Client: My target is an HTH hxlR-type domain-containing protein from Clostridium: MKKKKLRDEDAIEKSLKLLSGKWRLRVILEIYKEDKIRFNKLQKNIDGISSIMLTRILKELIENKLVLREQFDEIPPHVEYSLTREALGLCQVFNVLEELGKKLK

My starting binder is this nanobody: ELQLVESGGGLVQAGGSLTVSCAASGRSLSWYINGWSRQAPGKERELVAVIYRGDKSAYADTVKGRFTISRDNAKNTLYLQMNSLKPEDTAMYYCAAGDPWAGSFDYWGQGTQVTVSG

Folding the sequences together gives this model.
């Protein structure tokens, strides 16, 4: 009987570490809203984020398989970002955050 | 700060060959997407070649098969080998570098003139 075991706390901690911070969830949300998005538009959509910070976040999200980077080997240069299937599961997180936010006046 | 300086331009006869170079300083070219553009008098600037990280390249149709872009990371130098030159290739040639994450060019050189005479 597992009365005192509530959750896999190590798994929760990994997710919190990846998604914590000022920008990471906002970056994921803005990519979600556009389906596919270029870097400069993504940066423009997130008020106050630097290009260095956005690059760092995108690199981490790609390494953790939440974001895909697609390079179209063409001229002029063309690079796009999108969410993985795994990251699309975060829609439920945004739904909860939205409902909570409606209550927080 | 990345700085780009082109060289190797000059006068060449139609059908001839010329290599232009771009020396980079301040940062390694290997961190960037690199490219060459050109601008003829009275014309808009045209991208002619791009080389991505991982050394995949793409060319404008007007130069495909005649021009070759390459990069020597040890010398921090970008090259454009131009063969079978035509008078229409006469232009100022500009070296470019850009953030591979943005997929656009942010740094440009001063240019080097290539003149092709018949």

Where do they meet?

Consultant: Numbering each chain sequentially, without an antibody scheme, the binder's CDR2 lies along target residues Q71 to H78, mostly loop. Its CDR3 reaches the target's helical F39, T55, L58, K59 and I62 and strand residues R69 and Y81. All structures and binding changes here are computed predictions, not laboratory observations.

Client: Where does the G103→R mutant land relative to the start?

Consultant: Far below it in predicted binding. This CDR3 glycine grazes target R38, P77, H78 and V79, whereas the mutant has no reliably modelled position on the target. Arginine may be too bulky, and R38 may repel it. The start remains the current lead.

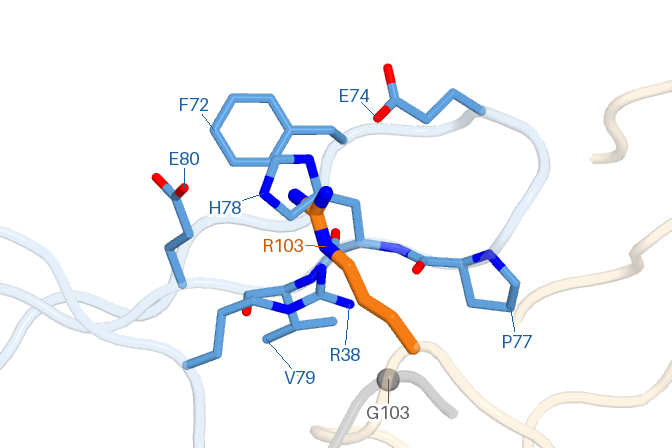
G103→R overlaid on the earlier pose, with the old residue gray, the new orange, and target residues including R38, P77, H78 and V79 blue. The close-ups each come from a single predicted structure, whose polar contacts are dashed; only those that persist from model to model count as bonds in the text.

Client: Does Y52→H improve recognition of the target?

Consultant: No, predicted recognition worsens sharply. In CDR2, Y52 rests against target Q71, D73 and P77 and hydrogen-bonds to the backbone of F72, E74 and H78. Histidine yields no trustworthy complex, perhaps because its smaller, more polar ring covers that surface poorly.

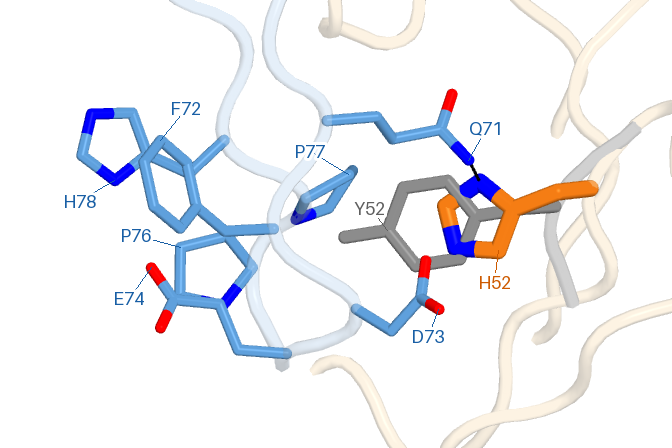
Y52→H beside the target stretch from Q71 to H78.

Client: Suppose R53→D is introduced. What happens to binding?

Consultant: It is expected to improve, making this mutant the current lead. The CDR2 arginine has no stable target contact, while aspartate just brushes target Q71. Binder Y52 also loses its hydrogen bond to target H78, so contacts hardly explain the gain. A negative charge may suit the neighbourhood of target R69 better.

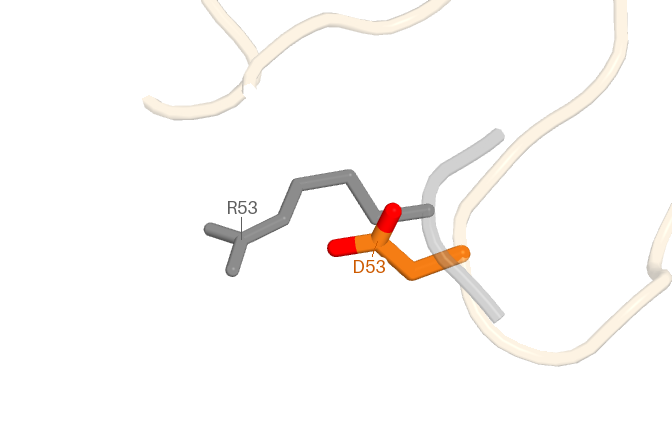
R53→D, with no target residue near enough to be drawn.

Client: Where does W101→T land against the current lead?

Consultant: Far below it, by prediction. W101 in CDR3 nestles against target F39, T55, L58, K59, I62, R69 and Y81, with a backbone hydrogen bond to Y81. The threonine mutant cannot be placed with confidence. Its short, polar side chain probably leaves this largely hydrophobic patch uncovered.

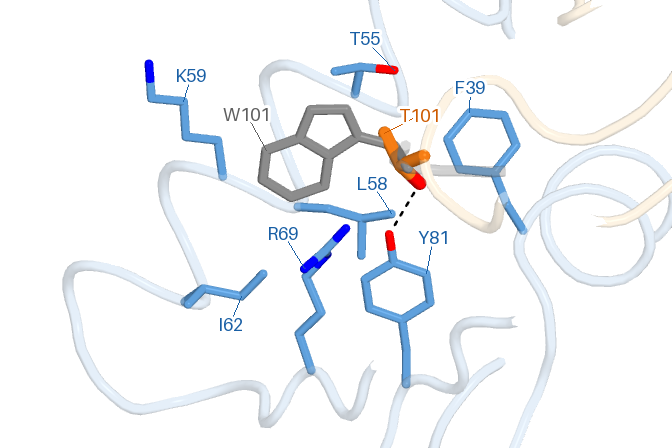
W101→T among target residues including F39, L58, I62 and Y81.

Client: Does Y52→G give better recognition?

Consultant: No, modelled recognition is much poorer, with no dependable binding arrangement. Glycine removes the side chain that meets target Q71, D73 and P77 and bonds to the F72 and E74 backbone. It may also loosen CDR2.

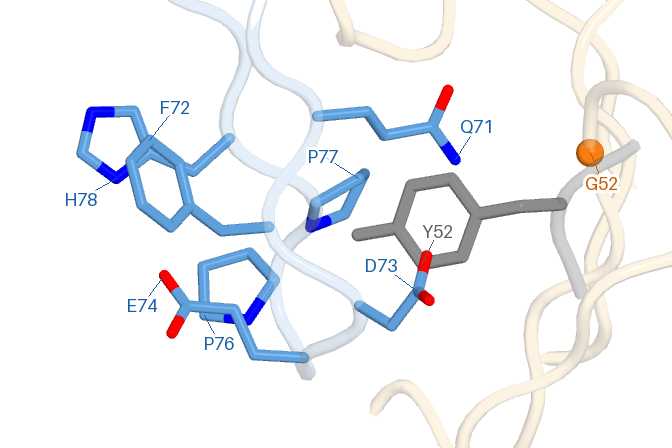
Y52→G facing target Q71, D73, P77 and their neighbours.

Client: What would happen to binding with W101→H?

Consultant: It is predicted to weaken greatly, and the complex becomes uncertain. Histidine keeps an aromatic ring but is smaller and more polar than tryptophan. Aromaticity alone seems insufficient against target F39, L58 and I62.

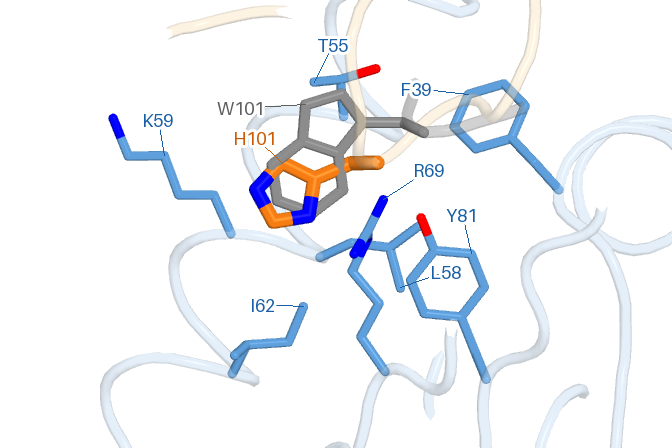
W101→H with target F39, L58, I62, Y81 and nearby residues.

Client: Where does G103→M rank?

Consultant: Below the current lead in predicted binding. Glycine only skims target P77, H78 and V79, while methionine presses against them and Q71. More contact need not help: accommodating a side chain here may strain CDR3.

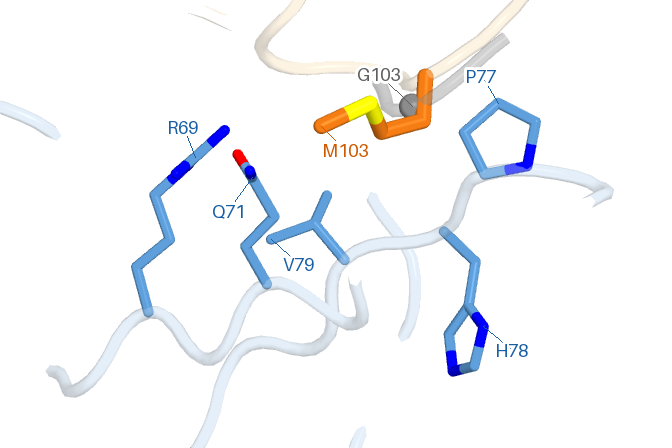
G103→M near target R69, Q71, P77, H78 and V79.

Client: Does D99→Y help the binder recognize the target?

Consultant: No, computed recognition falls steeply. D99 in CDR3 makes only glancing contact with target T55, which does little to explain why the mutant lacks a reliable fit. A large ring might disturb the loop that presents binder W101.

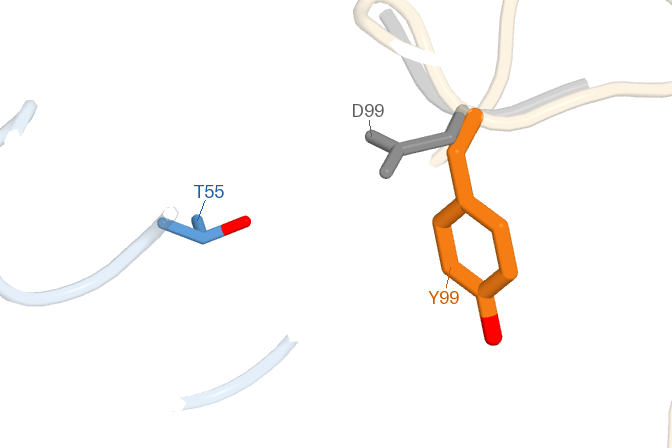
D99→Y overlaid on the earlier pose, beside target T55.

Client: Suppose D99→E + G103→D go in together. What follows?

Consultant: Binding is expected to be far weaker. The original residues lightly touch the target, D99 at T55 and G103 at P77, H78 and V79, and no credible complex emerges for the pair. Losing glycine is a plausible cause given the earlier mutants, but neither swap is isolated.

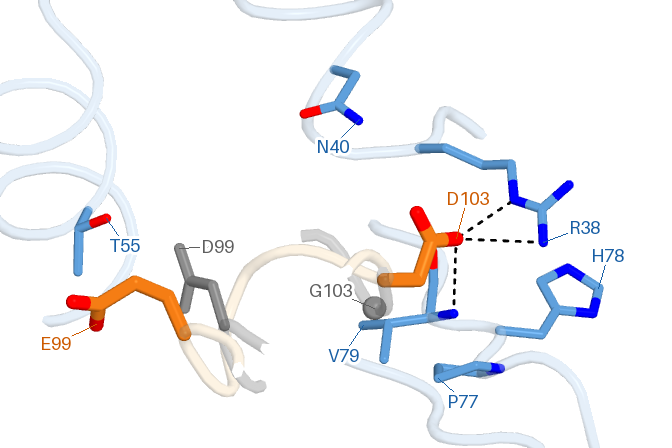
D99→E + G103→D with target R38, N40, T55, P77, H78 and V79.

Client: Where does Y52→R + F105→Y land?

Consultant: Far below the current lead in the predictions, with its placement unresolved. Binder Y52 and CDR3 residue F105 both lean on target P77. Adding a charge and a hydroxyl around that nonpolar ring may be unfavorable, though their effects cannot be separated.

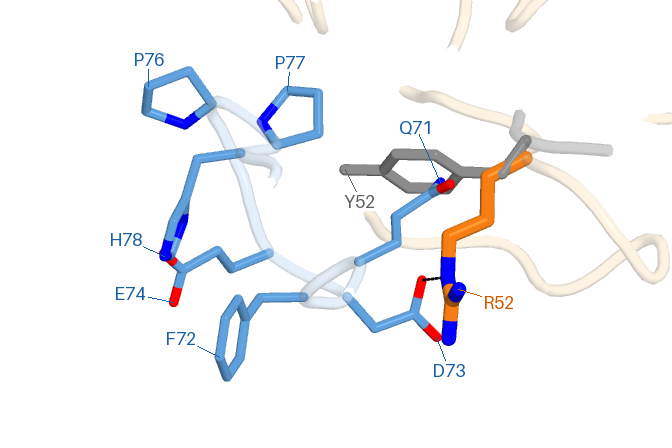
The Y52→R swap beside target Q71, D73, P77 and adjoining residues.

Client: Is recognition improved by G103→W?

Consultant: No, it is predicted to be much worse. Glycine's faint contacts with target P77, H78 and V79 give way to an uncertain complex. Together with arginine and methionine, this suggests that there is little room here, or that the loop needs glycine's backbone freedom.

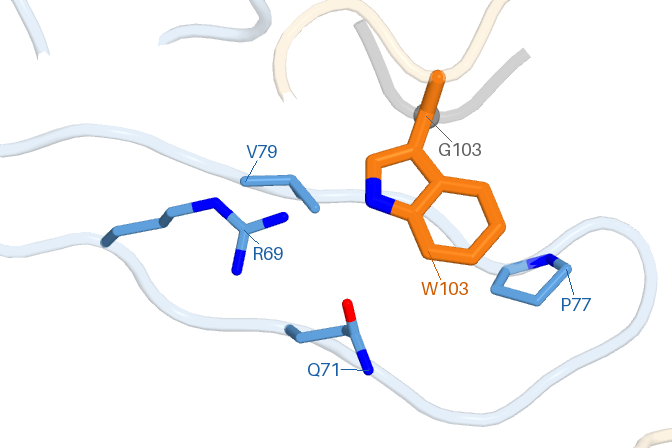
G103→W near target R69, Q71, P77 and V79.

Client: If the binder takes K56→N, how does binding respond?

Consultant: Little change is expected, and the current lead keeps lysine. K56 in CDR2 lies against target D73 and forms a salt bridge with it. Asparagine retains the contact and offers a hydrogen bond, apparently an adequate substitute.

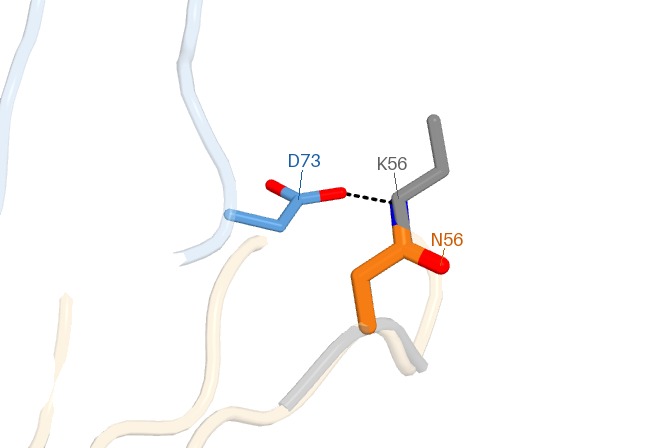
K56→N beside target D73.

Client: Where does Y52→L stand relative to the current lead?

Consultant: Above it in predicted binding, so it is carried forward with R53→D. Leucine still meets target Q71, D73 and P77 but gives up the hydrogen bonds to F72 and E74. Meanwhile, binder D53 gains a salt bridge to target R69 and a backbone hydrogen bond to Q71. Leucine may supply nonpolar coverage that histidine and glycine cannot, while letting CDR2 settle closer than tyrosine allows.

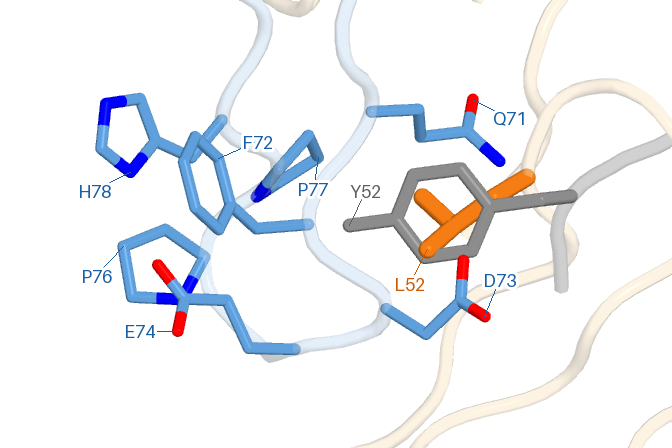
Y52→L against the target stretch from Q71 to H78.

Client: Does W101→L confer better recognition?

Consultant: No, predicted recognition is about the same, so tryptophan stays. Leucine keeps contact with target T55, K59 and Y81, including the backbone hydrogen bond, but loses F39, L58, I62 and R69. A sizeable hydrophobic side chain may be enough, although the threonine and histidine comparisons come from a lead that still carries Y52.

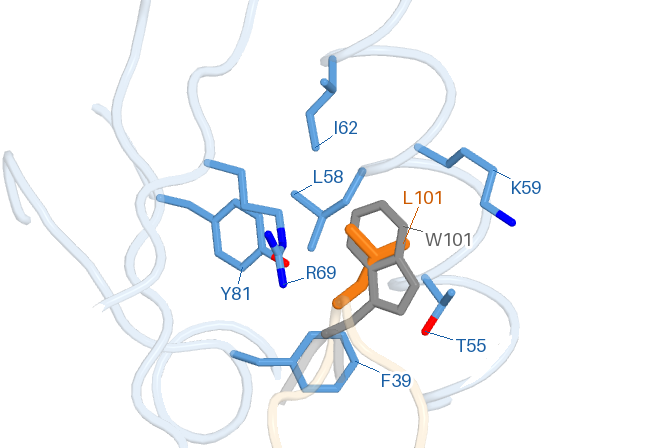
W101→L among target residues including F39, T55, K59 and Y81.

Client: Suppose the binder carries Y59→R. What happens?

Consultant: Modelled binding hardly changes, and the swap is not kept. Either side chain at this CDR2 position only grazes target I75, so it probably contributes little.

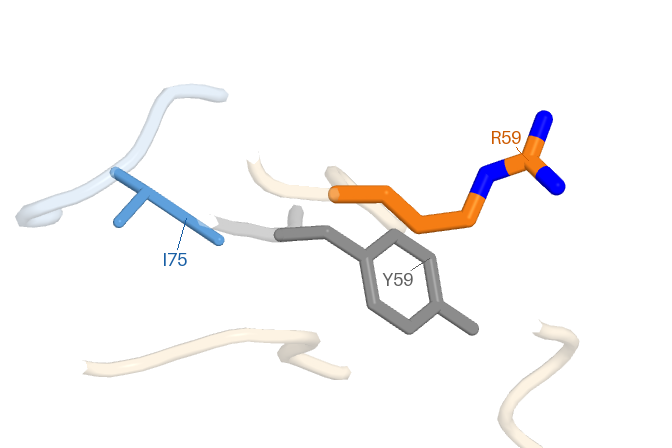
Binder Y59→R beside target I75.

Client: Where does A102→L place?

Consultant: Far below the current lead, as computed. Both alanine and leucine sit against target F39, so the contacts leave the drop unexplained. Extra bulk in this part of CDR3 might displace the binder's neighbouring W101.

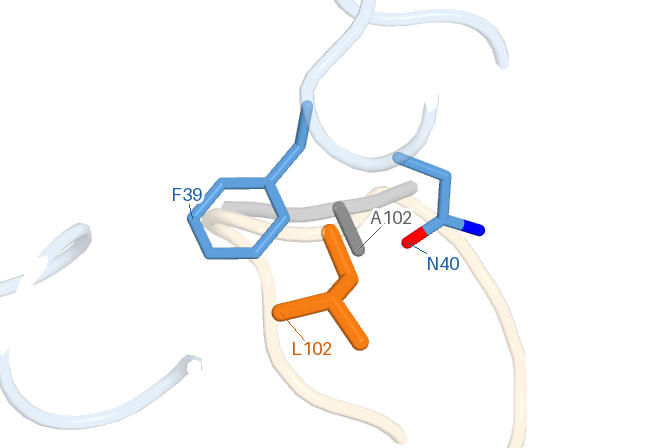
A102→L beside target F39 and N40.

Client: Does A58→L + D99→N improve recognition?

Consultant: Yes, predicted recognition improves, and this mutant becomes the current lead. In CDR2, binder A58 meets only target E74, whereas leucine spans D73, E74 and I75. Binder L52 loses its contact with D73. N99 skims target F39 and T55 just as aspartate does. Broader loop coverage may help, as may removing a charge from CDR3, but neither swap can be credited alone.

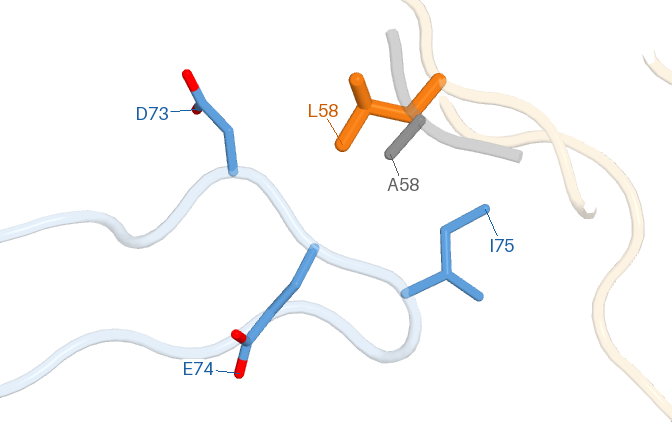
The binder's A58→L swap beside target D73, E74 and I75.

Client: Which design ranks highest overall?

Consultant: The one carrying Y52→L + R53→D + A58→L + D99→N, which has a confidently modelled interface and is predicted to bind far better than the start: ELQLVESGGGLVQAGGSLTVSCAASGRSLSWYINGWSRQAPGKERELVAVILDGDKSLYADTVKGRFTISRDNAKNTLYLQMNSLKPEDTAMYYCAAGNPWAGSFDYWGQGTQVTVSG

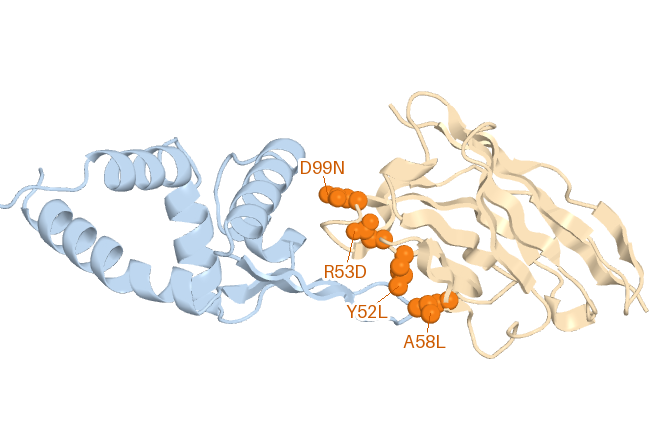
The whole final complex, with the target pale blue, the binder pale orange and side chains that differ from the start as orange spheres.

Client: What does this target want from a binder?

Consultant: The predictions favor hydrophobic coverage of two areas. The target patch around F39, K59 and Y81 takes a substantial nonpolar side chain at binder position 101, tryptophan or leucine, followed by small A102 and G103. The target stretch from Q71 to P77 takes leucine at binder 52, with binder I33, L47, V50, L58 and F105 alongside. Of those, L58 is assessed only together with N99, and the others rest mainly on modelled contacts.

Around these areas, the predictions favor complementary polar groups: aspartate at binder 53 for target R69, and lysine or asparagine at binder 56 for target D73. In the binder, they argue against histidine or glycine at 52, tyrosine at 99, threonine or histidine at 101, and added bulk at 102 or 103.